How does a nanobody grip a surface that is part grease and part charge? On this bacterial YCII-related domain-containing protein, the site mixes exposed hydrophobic side chains with acidic, basic and other polar ones, on helices and the neighbouring strand and loops. A binder must cover the first kind without stranding the second. All structures here are predicted, and every verdict on binding is computed from them, not measured.

Target: MKYLLLVYHNEEAFAKMSEAVRSDMLAESIRLCHELHATGQYVHASPLQPTSTATCVHVRHGTRSITDGPFIETREQLAGYFLIDARDLDDAIAVAGRIPGARIGTVEIRPVRTVPALPNE

Starting nanobody: EVQLLESGGGLVQPGGSLRLSCAASGRSIIIYDLAWFRQAPGKERELVSEIGPLFSIKYADSVKGRFTISRDNSKNTLYLQMNSLKPEDTAVYYCNARLFFGGSRYDYWGQGTLVTVSS

A model of the two together, with the target as the first chain:
Amino acid sequence: MKYLLLVYHNEEAFAKMSEAVRSDMLAESIRLCHELHATGQYVHASPLQPTSTATCVHVRHGTRSITDGPFIETREQLAGYFLIDARDLDDAIAVAGRIPGARIGTVEIRPVRTVPALPNE
Amino acid sequence: EVQLLESGGGLVQPGGSLRLSCAASGRSIIIYDLAWFRQAPGKERELVSEIGPLFSIKYADSVKGRFTISRDNSKNTLYLQMNSLKPEDTAVYYCNARLFFGGSRYDYWGQGTLVTVSS
Repeated sequence: MKYLLLVYHNEEAFAKMSEAVRSDMLAESIRLCHELHATGQYVHASPLQPTSTATCVHVRHGTRSITDGPFIETREQLAGYFLIDARDLDDAIAVAGRIPGARIGTVEIRPVRTVPALPNE
Repeated sequence: EVQLLESGGGLVQPGGSLRLSCAASGRSIIIYDLAWFRQAPGKERELVSEIGPLFSIKYADSVKGRFTISRDNSKNTLYLQMNSLKPEDTAVYYCNARLFFGGSRYDYWGQGTLVTVSS
């Protein structure tokens, strides 16, 4: 079953960490991806650029509106994701606990809904 | 912070093979996008192949099916296996490591290794 693991942290606190610490966390996440791939559980993962690079689009009554930056202020911001194939929620929780971002923020686990009509790559 | 040193270039006949290596030092390459670029005399530097920190690989159309990029994070080394070499492949080959993370761009280059494909 596929699960989306959404990694949240406080961007300001993260930026105050040394580059070495941030780079080590990224390296740890990449090693986790390789381990997941070796067990057939890896589908995709990536860190995201900061919320300052975000673009938001609304369409209301046929009128399109575009704004820069995130659409809402939050205590923790979406910083990355893992898409995995796990046996069950307990297995997904075990994977989420190995994500370095879980130590400085929150990992939200969402089961992915199967839609057979979607295109395959 | 990251130093890159290419090796394995040389003179080879058309149809021959070479394996380029790029040894990295200073920091682990595990987080970087790694690439080979080449520059022939009088031409602009061009991308040959790129390999991400995860499972993405790209090749220039001119080298697809002939060249294979790989990385070994445990040896901190990037490779380029070049098969079926042509005179058009003659160039200086550069190793590149890039990271765009946290709003900052990091871009490191080696000094290059010469590949000459000639009869």

Numbering runs sequentially along each chain rather than by an antibody scheme. The starting nanobody is our first lead, and every edit is made on the binder.

## Mutant 1

Q: What follows from Leu54 to Ser and Phe55 to Asn in CDR2, with Phe100 to Leu and Gly103 to Val in CDR3?

A: The modelled interface deteriorates sharply, and the mutant cannot be placed reliably. In the current lead, Leu54 rests against target Ile30 and Cys33, and Phe55 against target His34, His37 and Tyr42. Small polar replacements probably leave that patch uncovered, though the CDR3 edits may contribute.

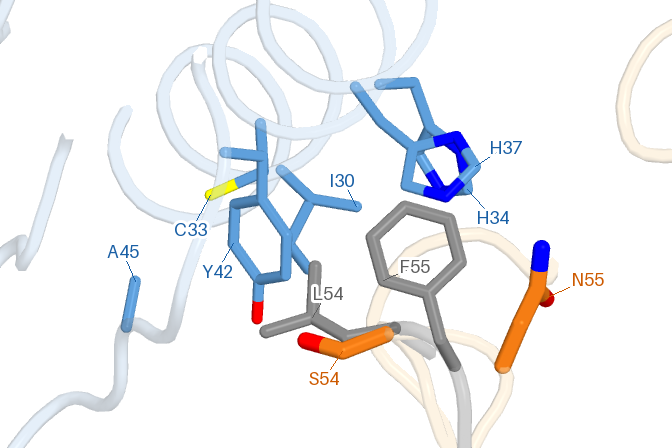
Leu54 to Ser and Phe55 to Asn are overlaid on the lead's pose near target Ile30, Cys33, His34 and Tyr42, with old side chains gray, new ones orange and target residues blue. In every panel, a dashed line is a polar contact in that particular model; some don't hold up in repeat predictions, and the text doesn't count them.

## Mutant 2

Q: How about Ile31 to Leu, Leu54 to Ile, Phe100 to His and Tyr106 to Arg?

A: Predicted affinity is much lower. In CDR1, Leu31 keeps target Ser23, Leu26 and Ala27 but loses target Ile30. Arg106 forfeits the tyrosine's hydrogen bond to target Glu19, and His100 finds no partner. Ile54 even adds target Tyr42, but the losses apparently outweigh it.

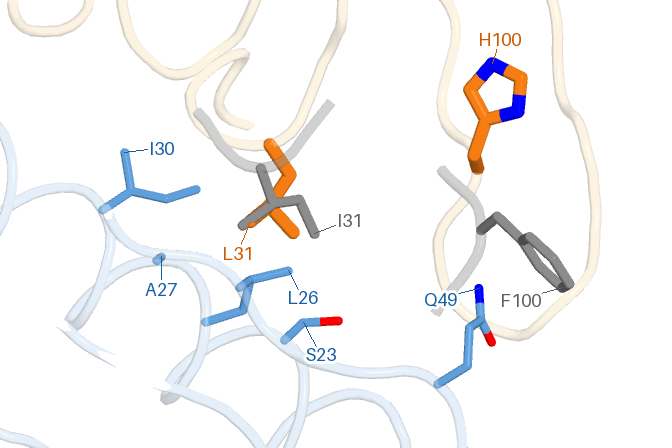
Ile31 to Leu and Phe100 to His appear with target Leu26, Ile30 and Gln49.

## Mutant 3

Q: What do Gly102 to Tyr and Gly103 to Leu do in CDR3?

A: The modelled interface improves, and this becomes the current lead. Neither glycine held the target steadily. Tyr102 now lies against target Phe14, Ala15, Arg22 and Pro50 and hydrogen-bonds to the backbone of target Glu11. Leu103 also meets that proline, and both new residues bond through their backbones to target Gln49. Together they seem to put an idle stretch of loop to work.

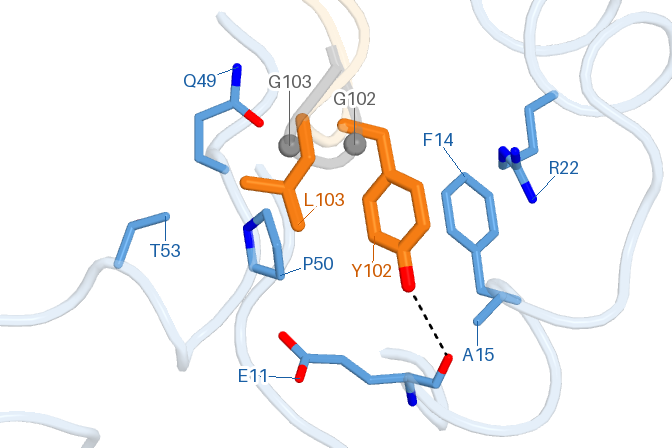
Gly102 to Tyr and Gly103 to Leu are shown with target Glu11, Phe14, Gln49 and Pro50.

## Mutant 4

Q: And Leu99 to Asp, Phe100 to Ile, Tyr102 to Phe and Ser104 to Arg?

A: This mutant ranks worse. Arg104 trades serine's hydrogen bond to target Glu19 for a salt bridge, but Phe102 gives up the tyrosine's contacts and touches only target Leu26. Leu103 also loses its backbone bond to target Gln49. The missing hydroxyl may matter, although it is not tested alone.

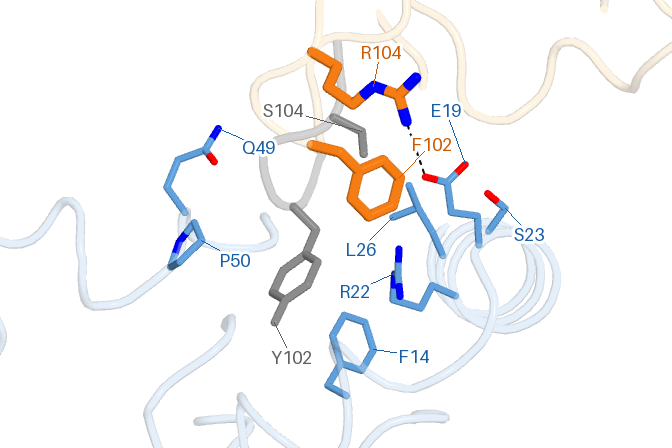
Tyr102 to Phe and Ser104 to Arg are drawn with target Phe14, Glu19 and Leu26.

## Mutant 5

Q: What happens with Tyr102 to Lys alone?

A: The edit is predicted to impair binding. Lys102 forms a salt bridge with target Glu19, but the ring's packing and hydrogen bonds go, and Leu103 leaves target Pro50. An exposed ion pair competes with water, so it probably cannot repay that lost surface.

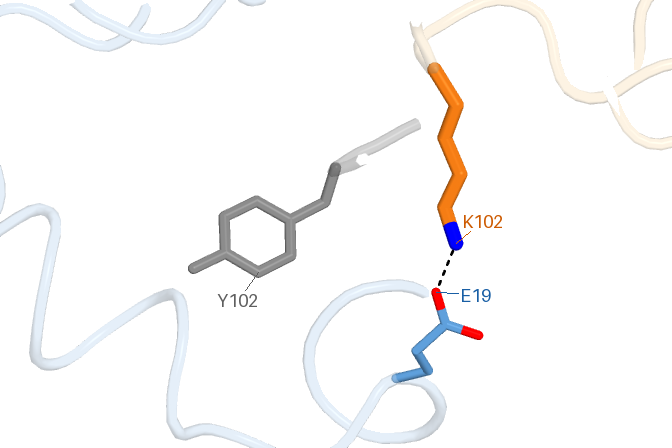
Tyr102 to Lys appears with target Glu19, the old binder overlaid on the new pose.

## Mutant 6

Q: What does Pro53 to Ile do in CDR2?

A: Predicted affinity falls steeply, and no dependable binding mode emerges. Pro53 sits against target Ile30, with a backbone hydrogen bond to target His34. Isoleucine is hydrophobic too, so the likelier explanation is shape: proline's ring restrains the backbone and may preset this loop.

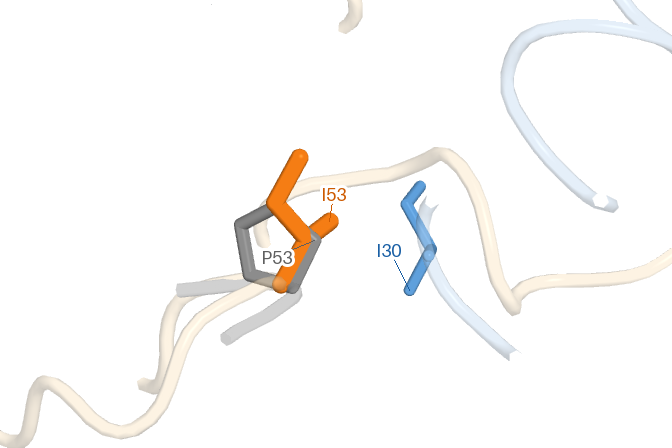
Pro53 to Ile is shown beside target Ile30.

## Mutant 7

Q: How does Arg27 to Ile in CDR1 fare?

A: It ranks better and becomes the current lead. Neither side chain touches the target consistently, and Phe100, Tyr102 and Leu103 actually lose interactions with target Gln49. The contacts do not explain this gain.

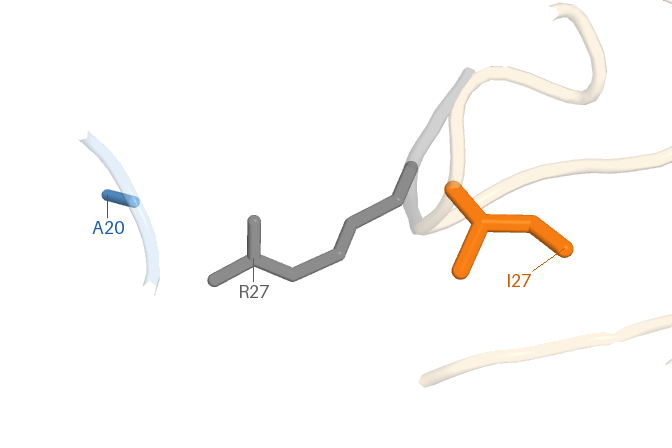
Arg27 to Ile is drawn with target Ala20.

## Mutant 8

Q: What if we combine Ile31 to Val with Pro53 to Glu?

A: The modelled interface deteriorates badly, leaving the docking uncertain. Valine shortens a side chain that spans target Ser23, Leu26, Ala27 and Ile30, while glutamate puts charge where proline met a hydrophobic surface. Either could be responsible.

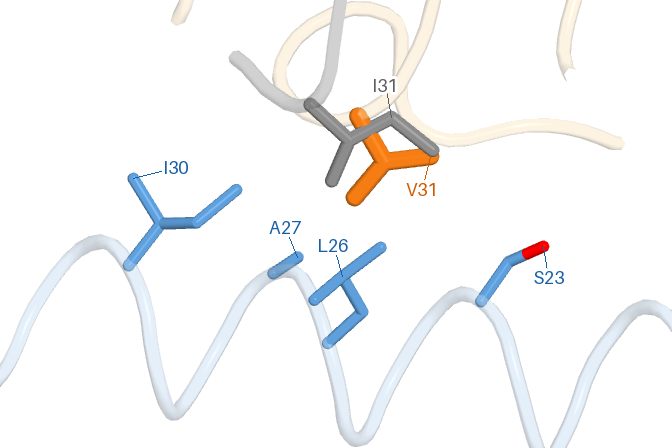
Ile31 to Val appears with target Ser23, Leu26, Ala27 and Ile30.

## Mutant 9

Q: What comes of Ile30 to Ala, Ile31 to Pro, Phe55 to Met and Tyr102 to His?

A: The mutant ranks far worse, with no trustworthy placement. In the lead, binder Ile30 lies against target Ala27, Ile30 and Arg31, and alanine has much less reach. Packing side chains change in all three CDRs at once, so we cannot apportion the damage.

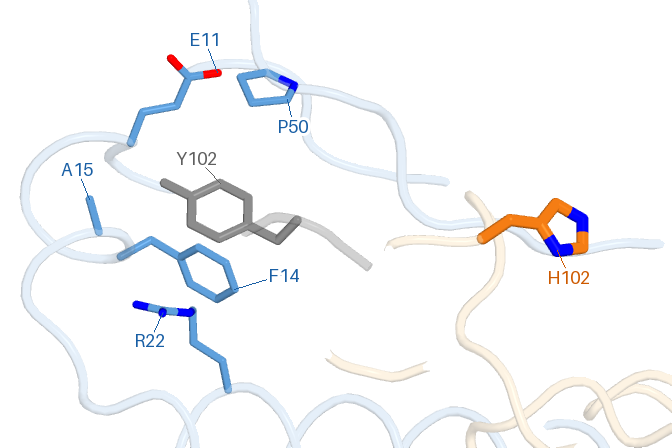
Tyr102 to His is overlaid on the lead's pose near target Phe14, Arg22 and Pro50.

## Mutant 10

Q: What is the effect of Ser104 to Asp in CDR3?

A: Predicted affinity is essentially unchanged, and the current lead stays. Serine hydrogen-bonds to target Glu19. Aspartate gains a salt bridge with target Arg22 but sits close to that same glutamate, so attraction and repulsion plausibly cancel.

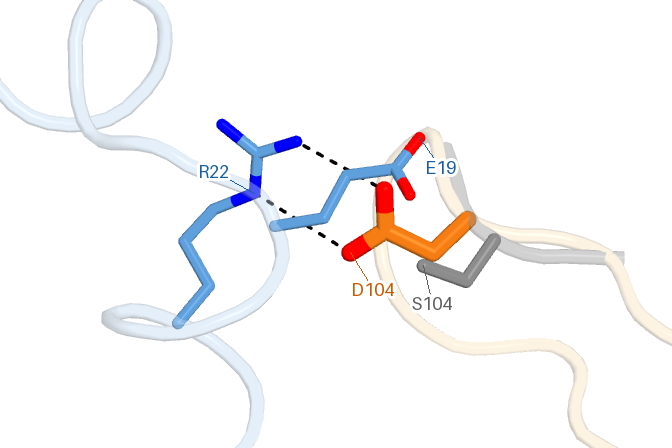
Ser104 to Asp is shown with target Glu19 and Arg22.

## Mutant 11

Q: Where do Pro53 to Asn and Phe55 to Ser take us?

A: The pair is predicted to impair binding severely. The nanobody docks differently, and neither new residue holds the target. With the proline and the aromatic ring both gone, CDR2 seems to lose its anchorage around target His34.

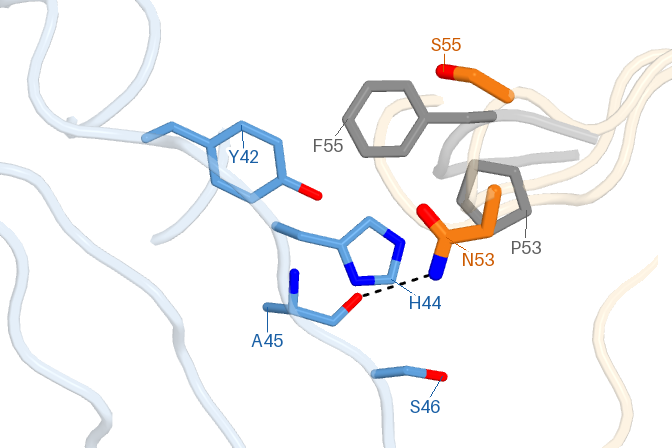
Pro53 to Asn and Phe55 to Ser appear with target Tyr42 and Ala45, the old binder overlaid on the new pose.

## Mutant 12

Q: How does CDR3 respond to Phe100 to Asp, Leu103 to Pro, Ser104 to Asp and Asp107 to Glu?

A: Predicted affinity is higher, and all four edits enter the current lead. Asp100 hydrogen-bonds to target Gln49, where phenylalanine had no lasting contact. Pro103 settles against target Ala15 and Arg22, and Phe101 gains target Phe14, as Tyr102 withdraws from those residues. Asp104 again pairs with target Arg22, while Glu107 stays unengaged. Since Asp104 alone made little difference, the gain probably needs some of the other edits.

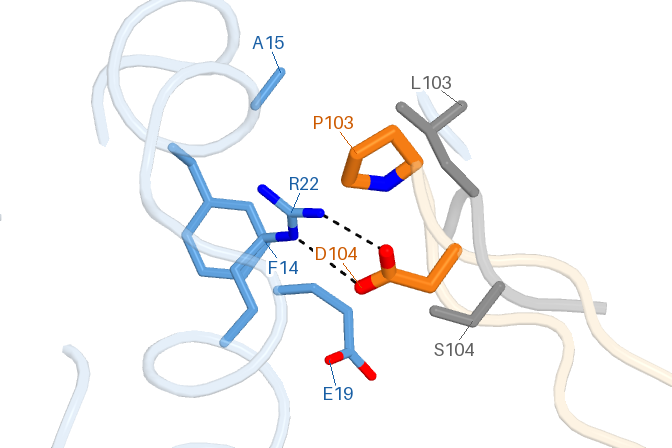
Ser104 to Asp and Leu103 to Pro are drawn with target Ala15, Glu19 and Arg22.

## Mutant 13

Q: What about Ile31 to Pro, Tyr102 to Trp, Pro103 to Gly and Tyr106 to Lys?

A: The modelled interface deteriorates greatly. Trp102 adds target Glu11 and Phe14, and Lys106 forms a salt bridge with target Glu19. However, Pro31 keeps only target Leu26, Gly103 holds nothing, and Asp100 loses its hydrogen bond. The new contacts appear not to make up for the old.

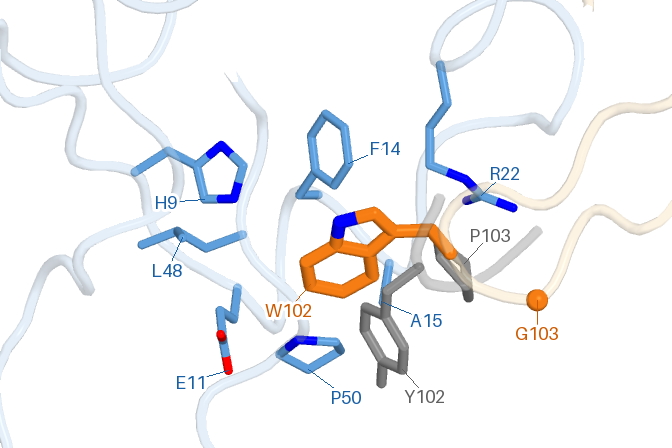
Tyr102 to Trp and Pro103 to Gly appear with target Glu11, Phe14, Arg22 and Pro50.

## Mutant 14

Q: What results from Ile30 to Tyr, Asp100 to Tyr, Phe101 to Tyr and Tyr102 to His?

A: Predicted affinity is far lower, and the model finds no convincing arrangement. The lead's Phe101 nestles against target Phe14, Leu26 and Pro47, a nonpolar setting that may not suit a hydroxyl. Added bulk at binder positions 30 and 100 could equally be to blame.

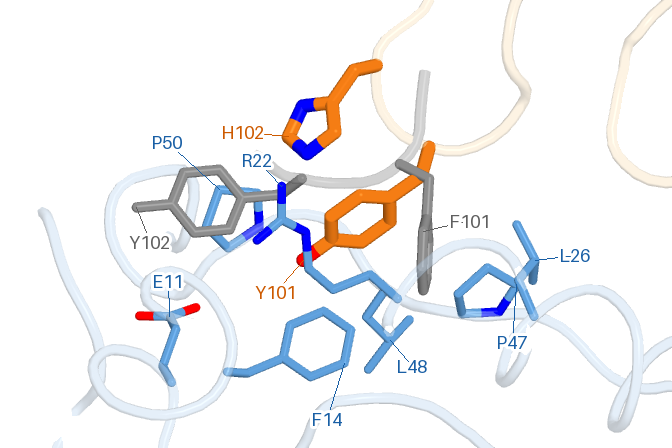
Phe101 to Tyr and Tyr102 to His are overlaid on the lead's pose near target Phe14, Leu26 and Pro47.

## Mutant 15

Q: How do Ile31 to Val, Pro53 to Trp, Leu54 to Tyr and Phe101 to Met play out?

A: This mutant ranks much worse and cannot be docked with confidence. Large rings may crowd target Ile30 and Cys33, where proline and leucine fitted, while the other edits pare down side chains that meet target Leu26. No single cause stands out.

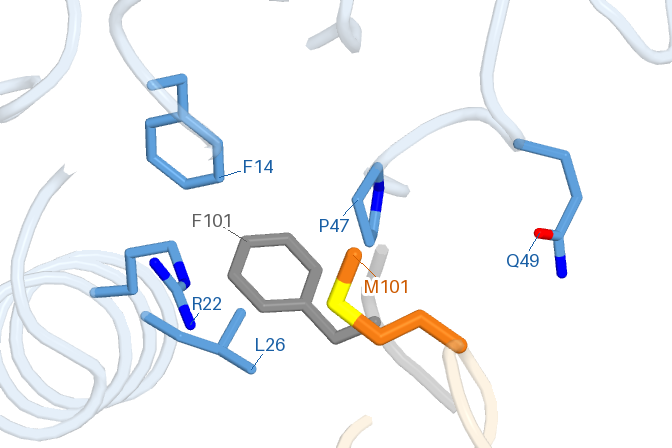
Phe101 to Met is overlaid on the lead's pose near target Phe14, Leu26 and Pro47.

## Mutant 16

Q: What do we get from Ile31 to Met with Phe101 to Val?

A: These edits are predicted to impair binding. Met31 keeps target Ser23 and Leu26 but loses target Ala27 and Ile30. Val101 no longer reaches target Phe14, though Pro103 picks it up. Both replacements are hydrophobic, which suggests that shape matters as well.

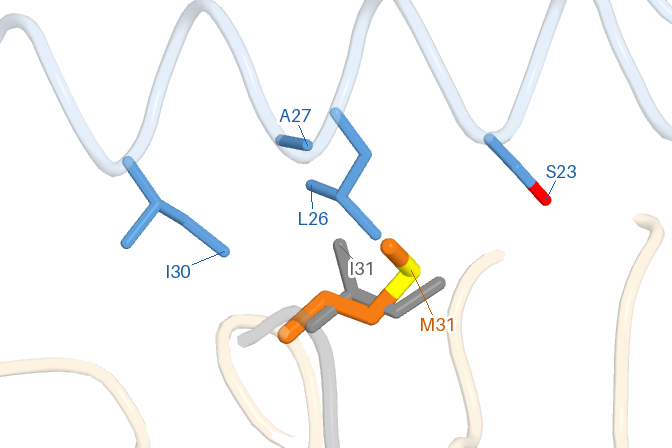
Ile31 to Met is shown with target Ser23, Leu26, Ala27 and Ile30.

## Mutant 17

Q: What does Phe55 to Tyr do in CDR2?

A: Predicted affinity is lower. Tyr55 meets the same target His34, His37 and Tyr42, so the contacts offer no explanation. Perhaps the hydroxyl sheds water without finding a partner.

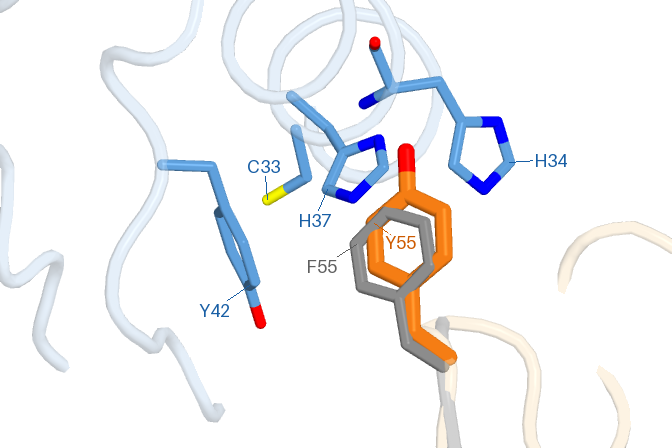
Phe55 to Tyr appears with target His34, His37 and Tyr42.

## What this target wants

The best design is mutant 12, which ranks far better than the start and has a confidently modelled interface. It carries Arg27 to Ile, Phe100 to Asp, Gly102 to Tyr, Gly103 to Pro (by way of Leu), Ser104 to Asp and Asp107 to Glu.

Final nanobody: EVQLLESGGGLVQPGGSLRLSCAASGISIIIYDLAWFRQAPGKERELVSEIGPLFSIKYADSVKGRFTISRDNSKNTLYLQMNSLKPEDTAVYYCNARLDFYPDRYEYWGQGTLVTVSS

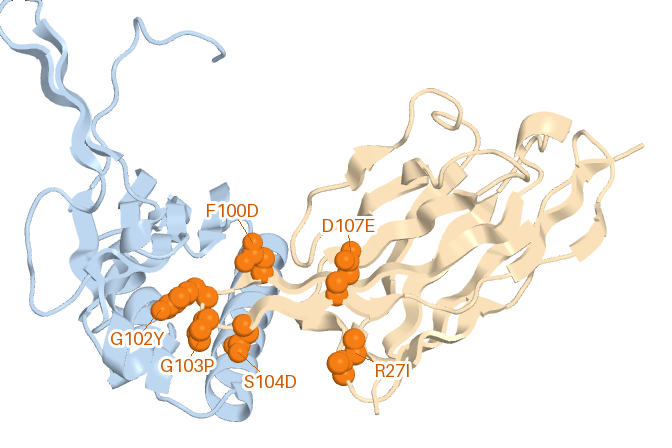
The whole final complex shows the target in pale blue, the binder in pale orange, and side chains that differ from the start as orange spheres.

The predictions favor closely fitted hydrophobic residues along the target helix from Ser23 to His37: isoleucines at binder positions 30 and 31, then Pro53, Leu54 and Phe55. Single edits support Pro53 and Phe55, whereas the case for the others rests on combined edits.

In CDR3, they favor Phe101 against target Phe14, Leu26 and Pro47, Tyr102 on target Pro50, and a compact Pro103 against target Ala15 and Arg22. Around these, Asp100 bonds to target Gln49, Asp104 pairs with target Arg22, and Tyr106 covers target Glu19. Binder Ile27 is also preferred, for reasons unclear.

The predictions argue against replacing Pro53, shrinking the hydrophobic anchors or making them polar, and giving up packing for a salt bridge to target Glu19.